# A nanobody against octopus dynein light chain

Target, dynein light chain from Octopus: MAEPTEKKEAEQKAALPGYALVKYSDMVPEMKTETLELVIVACEKFVDNNELAARSIKEAMDKKFKGRWHVVVGEGFGFEITYELHKLLYLFFGGNLAILIWNM

Starting nanobody, numbered sequentially like the target: EVQLVESGGGLVQPGGSLRLSCTASGMIFNIIRIGWYRQAPGNQRELAATIVFGTIIGYADSVKGRFTISRDKNTVYLQMNSLKPEDTAVYYCHLLQDLGSRSIGEYWGQGTQVTVSS

Co-folded model of the target and the binder:
């Protein structure tokens, strides 16, 4: 468990449909926390518009963390990617919306 | 029980290449991550390359463009090109698998020495 800091407050949001469940990440804790916040805001703001959610997350990530970030938001997609270690976050929002974020 | 057996290490000149292999045997179900860590003398063990969930391939910045990780069934390979003296390390195969019921299996190979002599 590399995410003990998210367990109390973030998990109380689990009573809402928008709860984020991290599938895998190797981000350092500060980056992971900030990225999760960006994802939650974007997915709540752009309900049913995955392209705008992805664009919002990417723009914020590019501004905040430098580099060229890539973001996919959707359901039922396959992928194969290459990423730089410590720059990956893969999560589910609301149970079935997958968000994949990485830098190269 | 899962066993990881590495091979392919050795002594090589700078600019040379080596190909490491790691074969996993035993009760292998749902691999989360399989890859290669390395430990240079006096340093902590660090992740060099990994495959996560079969389709997410990660590289440390120091090896990006020179190393290629690949997998065929239960064998993972590390093709190391353009080797540098700083790549000198013991390379360890590492596997994480989901055993179900929030149980994770973590397994390490014995390590194989890579020496890049200037």
């Amino acid at each position: 468990m590399a995410e003990p800091t998210e367990k109390k407050e973030a998990e109380q949001k689990a009573a809402l449909p928008g709860y984020a469940l991290v599938k895998y990440s190797d981000m350092v804790p500060e980056m992971k926390t900030e990225t999760l916040e960006l994802v939650i805001v974007a997915c709540e703001k752009f309900v049913d518009n995955n392209e705008l959610a992805a664009r919002s997350i990417k723009e914020a990530m590019d501004k905040k963390f430098k580099g060229r970030w890539h973001v996919v938001v959707g359901e039922g997609f396959g992928f194969e990617i290459t990423y730089e270690l410590h720059k990956l976050l893969y999560l589910f929002f609301g149970g079935n919306l997958a968000i994949l974020i990485w830098n190269m | 029980e899962v066993q990881l057996v590495e091979s392919g290490g050795g002594l090589v000149q700078p600019g040379g290449s080596l190909r490491l292999s790691c074969t996993a045997s035993g009760m292998i179900f749902n691999i989360i991550r399989i890859g290669w860590y390395r430990q240079a003398p006096g340093n902590q063990r660090e992740l060099a390359a990994t495959i996560v969930f079969g389709t997410i391939i990660g590289y440390a910045d120091s090896v990006k463009g020179r190393f290629t990780i690949s997998r065929d069934k239960n064998t993972v390979y590390l093709q190391m090109n353009s080797l540098k003296p700083e790549d000198t390390a013991v390379y360890y195969c590492h596997l994480l698998q989901d055993l179900g019921s929030r149980s994770i299996g973590e397994y390490w190979g014995q390590g194989t020495q890579v020496t890049v002599s200037s």

All structures and binding outcomes here are computed predictions, and none comes from an experiment.

## The CDR2 strand

Q: What does Tyr59→Leu do in the binder's CDR2?

A: It is predicted to diminish binding sharply. Like tyrosine, leucine touches target Thr82 and makes backbone hydrogen bonds with target Tyr83 and Leu85. However, binder Lys64 loses its salt bridge to target Glu84, which may contribute to the drop.

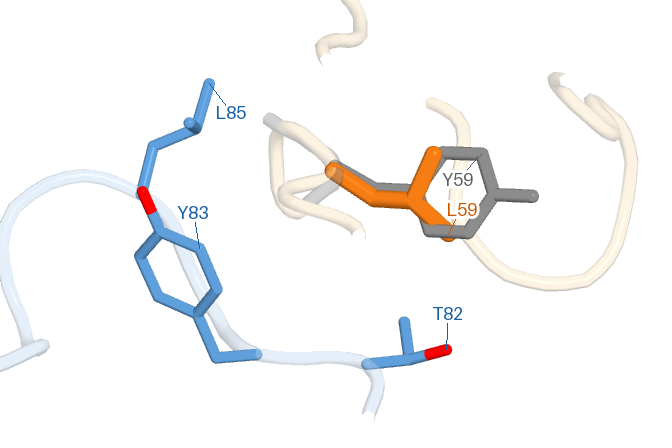
Tyr59→Leu beside target Thr82, Tyr83 and Leu85, with the old side chain gray, the new one orange and target residues blue. Only one of the repeated predictions is pictured each time, with dashes for its possible hydrogen bonds; some don't hold up in repeat predictions, and the text doesn't count them.

Q: How does Phe53→Ile + Ile56→Val + Gly58→Ala fare?

A: The set is predicted to be strongly deleterious, leaving no reliable pose. In the starting design, Phe53 rests against target Lys23, Tyr24 and Tyr90, and Ile56 against target Phe79, Ile81, Tyr83 and Leu88. Shrinking both may cost hydrophobic contact, though the three effects cannot be separated.

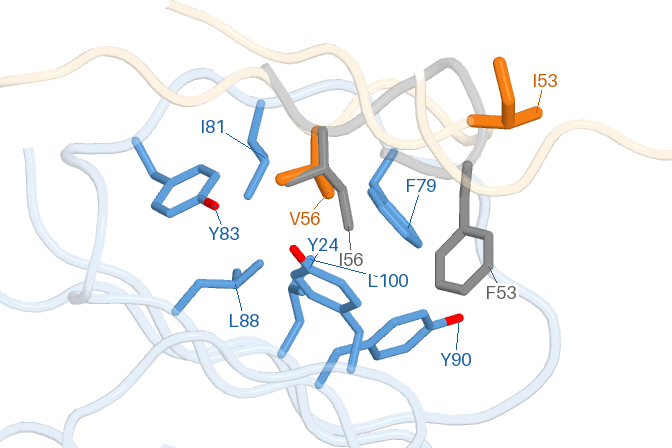
Ile56→Val and Phe53→Ile laid onto the earlier pose, near target Tyr24, Phe79, Ile81, Tyr83 and Tyr90.

Q: What about Phe53→Val alone?

A: Predicted binding is greatly diminished, and the complex cannot be modelled with confidence. Valine probably cannot replace the broad ring that lies against target Lys23, Tyr24 and Tyr90.

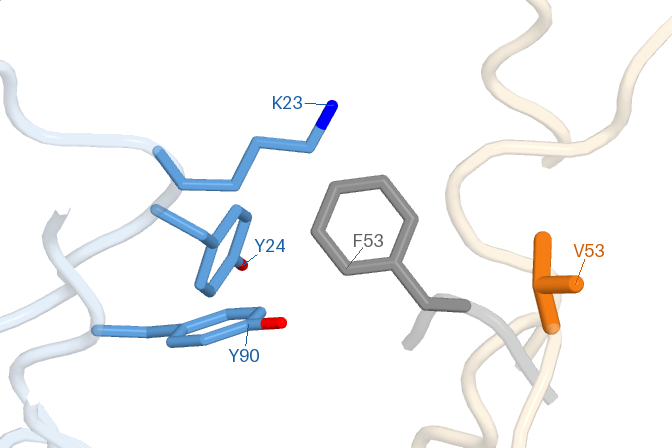
Phe53→Val laid onto the earlier pose, near target Lys23, Tyr24 and Tyr90.

Q: What happens with Gly58→Val?

A: It is predicted to be highly deleterious, with no dependable pose. Gly58 only grazes target Tyr83 and Leu85, but both of its neighbours hydrogen-bond to the target's backbone. A side chain here may crowd that pairing.

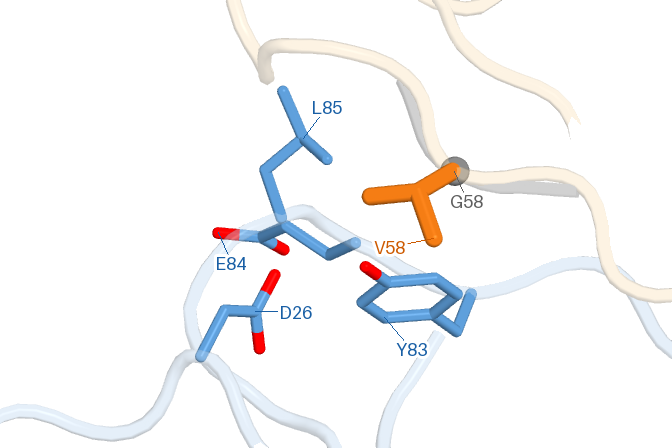
Gly58→Val laid onto the earlier pose, near target Asp26, Tyr83, Glu84 and Leu85.

Q: How does Thr55→Met + Ile56→Phe + Ile57→Lys fare?

A: It is predicted to boost binding and becomes the running best. Met55 lies against target Phe79, where threonine touched Glu80. Phe56 keeps isoleucine's partners and also reaches target Tyr90 and Leu100. Lys57 trades packing on target Thr82 for a salt bridge with Glu80, and the backbone hydrogen bonds persist.

Binder Arg33 loses its hydrogen bond to target Tyr24, and binder Phe53 leaves target Lys23. Wider hydrophobic contact and the new charge pair plausibly outweigh these losses, but this trial credits no single substitution.

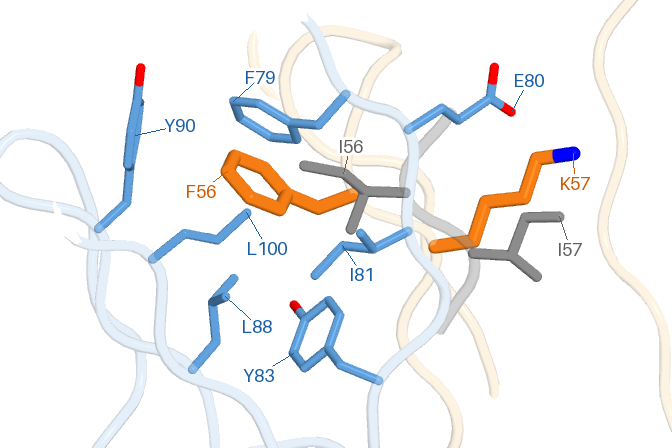
Ile56→Phe and Ile57→Lys beside target Phe79, Glu80, Ile81, Tyr83, Leu88, Tyr90 and Leu100.

Q: What follows from Phe56→Tyr + Gly58→Phe + Asp98→Gly?

A: A steep fall in binding is predicted, and the pose becomes uncertain. Tyrosine adds a hydroxyl among Phe56's largely hydrophobic partners, while phenylalanine adds bulk where valine already fared badly. Asp98, in CDR3, has no stable target contact to lose. The cause cannot be singled out.

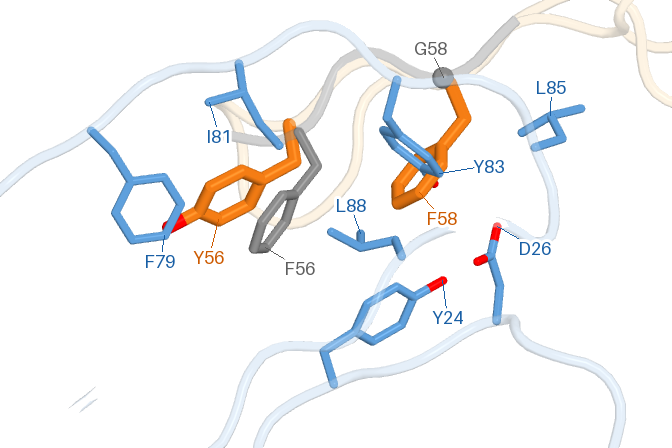
Phe56→Tyr and Gly58→Phe laid onto the earlier pose, near target Phe79, Ile81, Tyr83, Leu85 and Leu88.

## Around the target's Tyr24

Q: What does Val52→Ile do in CDR2?

A: It is predicted to be neutral and is not kept. Both branched side chains pack against target Tyr24, and the extra carbon finds no new partner.

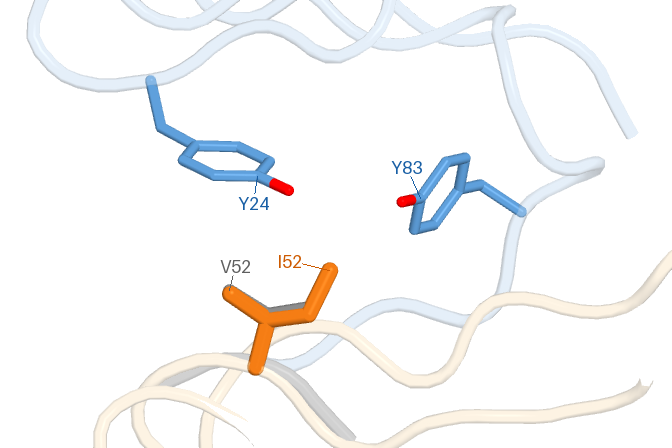
Val52→Ile beside target Tyr24 and Tyr83.

Q: What about Arg33→Lys in CDR1?

A: This substitution is predicted to be beneficial and joins the running best. Arginine by now only brushes target Tyr24, and lysine makes no lasting target contact. The contacts do not explain the gain.

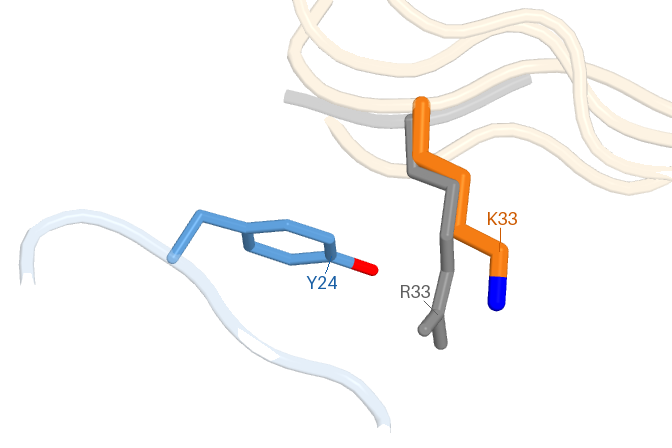
Arg33→Lys near target Tyr24.

Q: How does Val52→Phe fare?

A: It is predicted to diminish binding severely, although the ring still meets target Tyr24. With isoleucine tolerated, a likely inference is that phenylalanine is too bulky here.

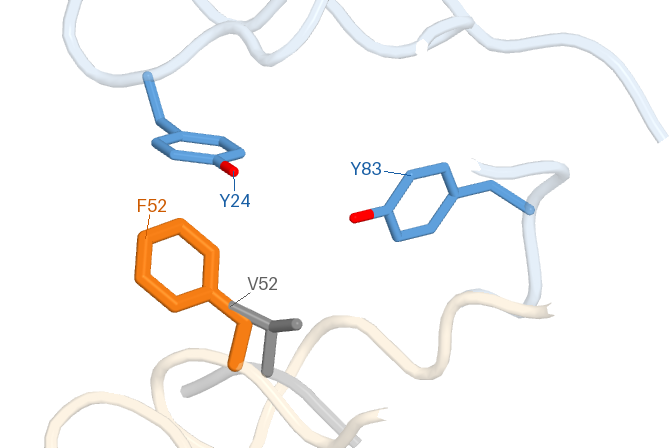
Val52→Phe beside target Tyr24 and Tyr83.

Q: What happens with Phe53→Trp + Met55→Glu + Gly58→Ser?

A: The trio is predicted to be strongly deleterious, giving no trustworthy pose. Tryptophan enlarges the ring that rests on target Tyr24. Glutamate replaces a hydrophobic contact with target Phe79 by a negative charge near target Glu80, and serine adds a side chain at 58. Any of these could be responsible.

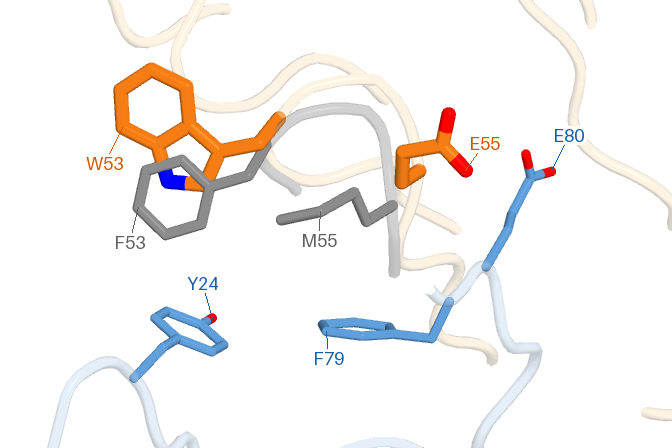
Phe53→Trp and Met55→Glu laid onto the earlier pose, near target Tyr24, Phe79 and Glu80.

## Along the target's Phe79 to Leu85

Q: What does Tyr59→Leu do in the current running best?

A: Here it is predicted to boost binding, and it is carried forward. Position 59 keeps its packing on target Thr82 and its backbone bonds to Tyr83 and Leu85, while binder Lys57 gains contact with target Thr82. Leucine may leave that lysine room to settle. The reversal from the first trial shows that a substitution's effect can depend on the surrounding sequence.

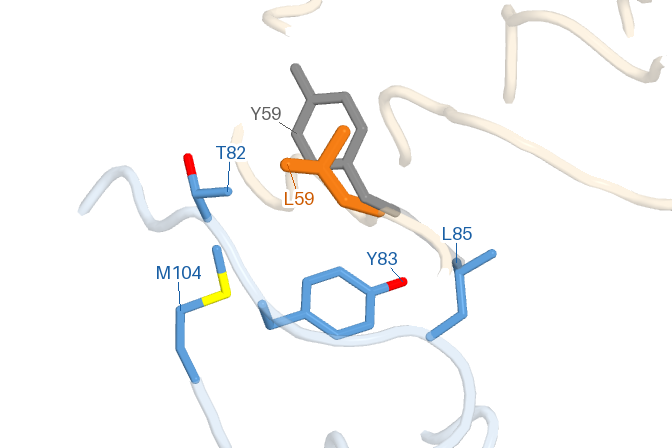
Tyr59→Leu beside target Thr82, Tyr83, Leu85 and Met104.

Q: What about Phe56→Ile?

A: Restoring isoleucine is predicted to be deleterious. It keeps target Phe79, Tyr83 and Leu88 but loses Ile81, Tyr90, Leu100 and Tyr24, which the ring also reaches by this stage. Binder Phe53 regains target Lys23 and binder Met55 gains target Glu80, without making up the difference. This suggests that phenylalanine fills the hydrophobic site better.

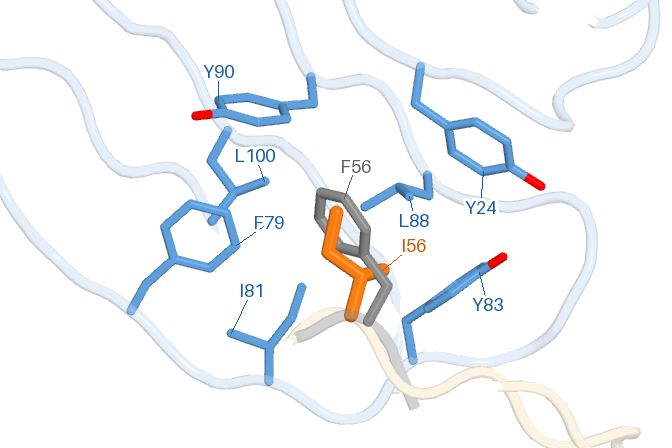
Phe56→Ile beside target Tyr24, Phe79, Ile81, Tyr83, Leu88, Tyr90 and Leu100.

Q: How does Gly54→Gln fare in CDR2?

A: Predicted binding is essentially unchanged, so glycine stays. It only skims target Glu80, and glutamine finds no consistent partner, probably facing solvent.

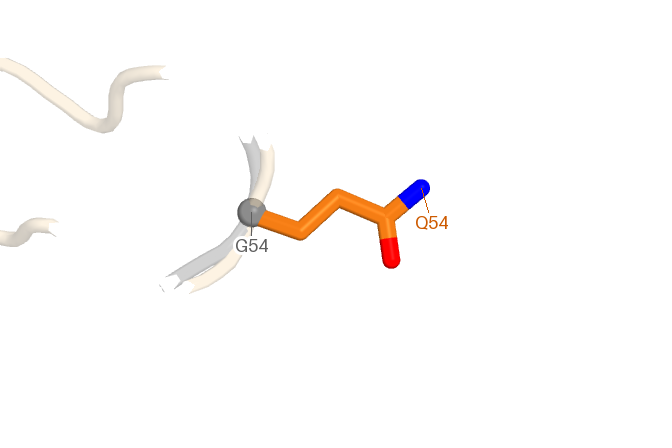
Gly54→Gln, with no target residue close enough to be drawn.

Q: What does Val52→Pro do?

A: It is predicted to diminish binding. Contact with target Tyr24 survives, so the cost may lie in the backbone, which proline constrains and deprives of an amide hydrogen.

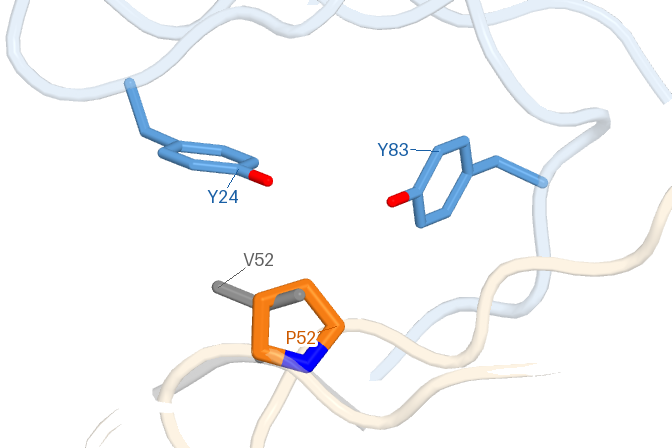
Val52→Pro beside target Tyr24 and Tyr83.

Q: What follows from Met55→Ile + Phe56→His + Leu59→Arg?

A: The combination is predicted to be highly deleterious, and no pose is convincing. Histidine brings a smaller, polar ring to Phe56's hydrophobic site. Isoleucine changes the shape offered to target Phe79, and arginine adds charge by target Thr82. Their individual shares are unknown.

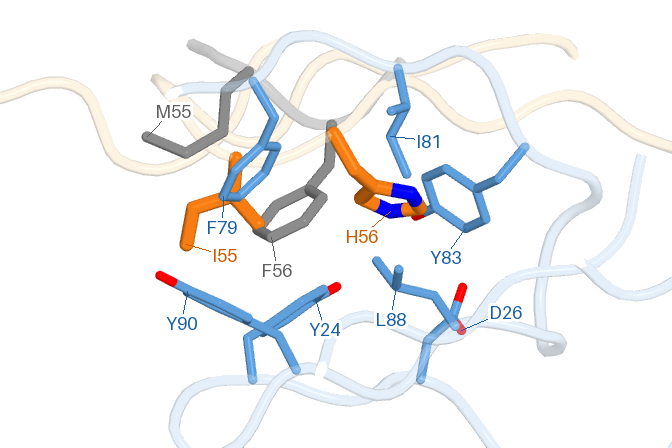
Phe56→His and Met55→Ile laid onto the earlier pose, near target Tyr24, Phe79, Ile81, Tyr83, Leu88 and Tyr90.

Q: What about Gly58→Asn?

A: Binding is predicted to diminish drastically, with no reliable pose. Polar asparagine fares as poorly as hydrophobic valine, which suggests that this spot by target Tyr83 and Leu85 needs glycine's small size or backbone freedom.

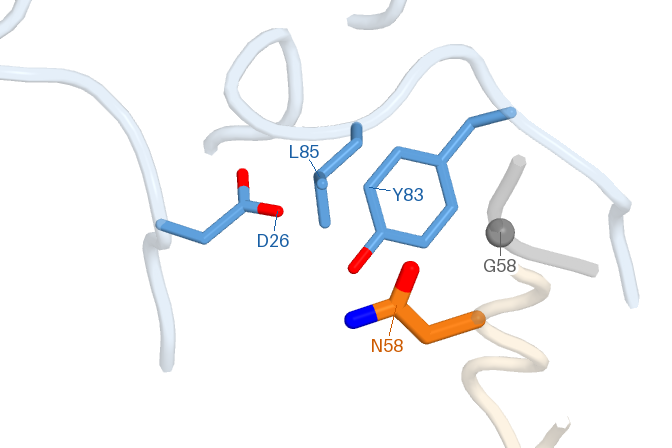
Gly58→Asn near target Asp26, Tyr83 and Leu85.

Q: What happens with Met55→Tyr + Lys57→Val + Leu59→Phe?

A: It is predicted to be severely deleterious, and the binder shifts position. Tyr55 only grazes target Tyr90, while Val57 and Phe59 hold no stable contact. The salt bridge to target Glu80 disappears, along with the backbone bonds to target Ile81, Tyr83 and Leu85. Losing that strand pairing probably explains the drop, whichever substitution triggers it.

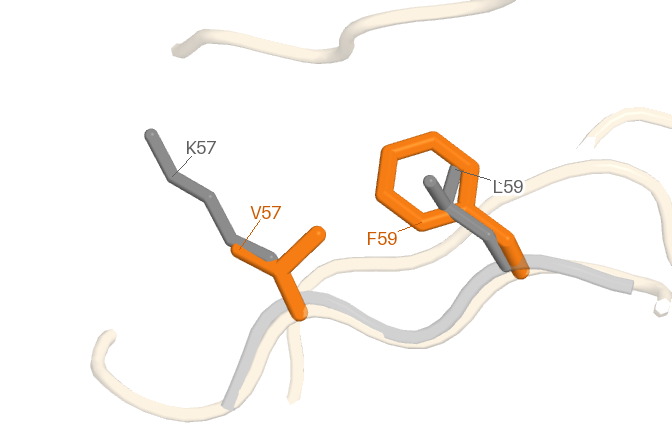
Lys57→Val and Leu59→Phe with the old binder laid onto the new pose, and no target residue close enough to be drawn.

Q: How does Leu59→Val fare?

A: It is predicted to be neutral, so leucine remains. Valine keeps the backbone bonds and the contact with target Thr82, and also touches target Met104 without evident benefit.

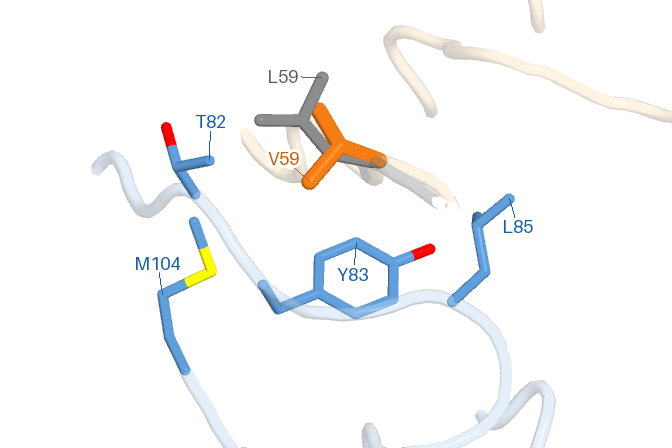
Leu59→Val beside target Thr82, Tyr83, Leu85 and Met104.

## The whole interface

Q: Which design is best overall?

A: The one carrying Arg33→Lys + Thr55→Met + Ile56→Phe + Ile57→Lys + Tyr59→Leu. It is predicted to bind far better than the starting nanobody, with a confidently modelled interface.

Its sequence: EVQLVESGGGLVQPGGSLRLSCTASGMIFNIIKIGWYRQAPGNQRELAATIVFGMFKGLADSVKGRFTISRDKNTVYLQMNSLKPEDTAVYYCHLLQDLGSRSIGEYWGQGTQVTVSS

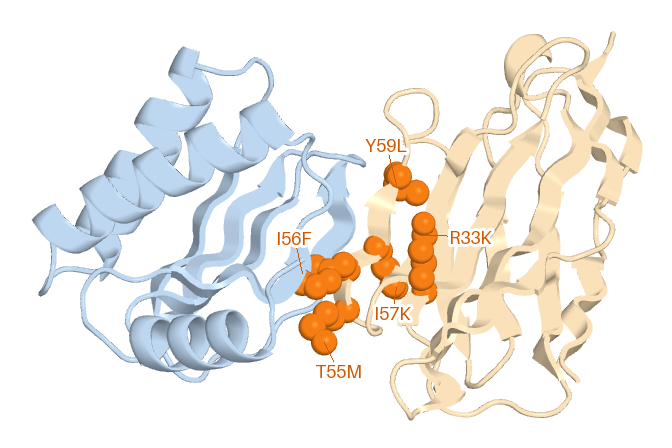
The final complex, with the target pale blue, the binder pale orange and the side chains that differ from the start as orange spheres.

Q: What does this target want from a binder?

A: The predictions favor a CDR2 strand whose residues 55, 57 and 59 pair with the backbone of target Ile81, Tyr83 and Leu85. On that strand, they favor phenylalanine at 56 to fill the hydrophobic site and glycine at 58. Leucine or valine suits 59 once the other retained substitutions are present. Met55 against target Phe79 and Lys57 opposite target Glu80 fit well, though neither is tested alone.

Against target Tyr24, the predictions favor phenylalanine at 53 and valine or isoleucine at 52, with lysine preferred to arginine at nearby 33. The binder's framework adds Leu47 against target Leu85 and a salt bridge from Lys64 to target Glu84.

They argue against adding a side chain at 58, shrinking the rings at 53 or 56, placing phenylalanine or proline at 52, and disturbing the strand pairing.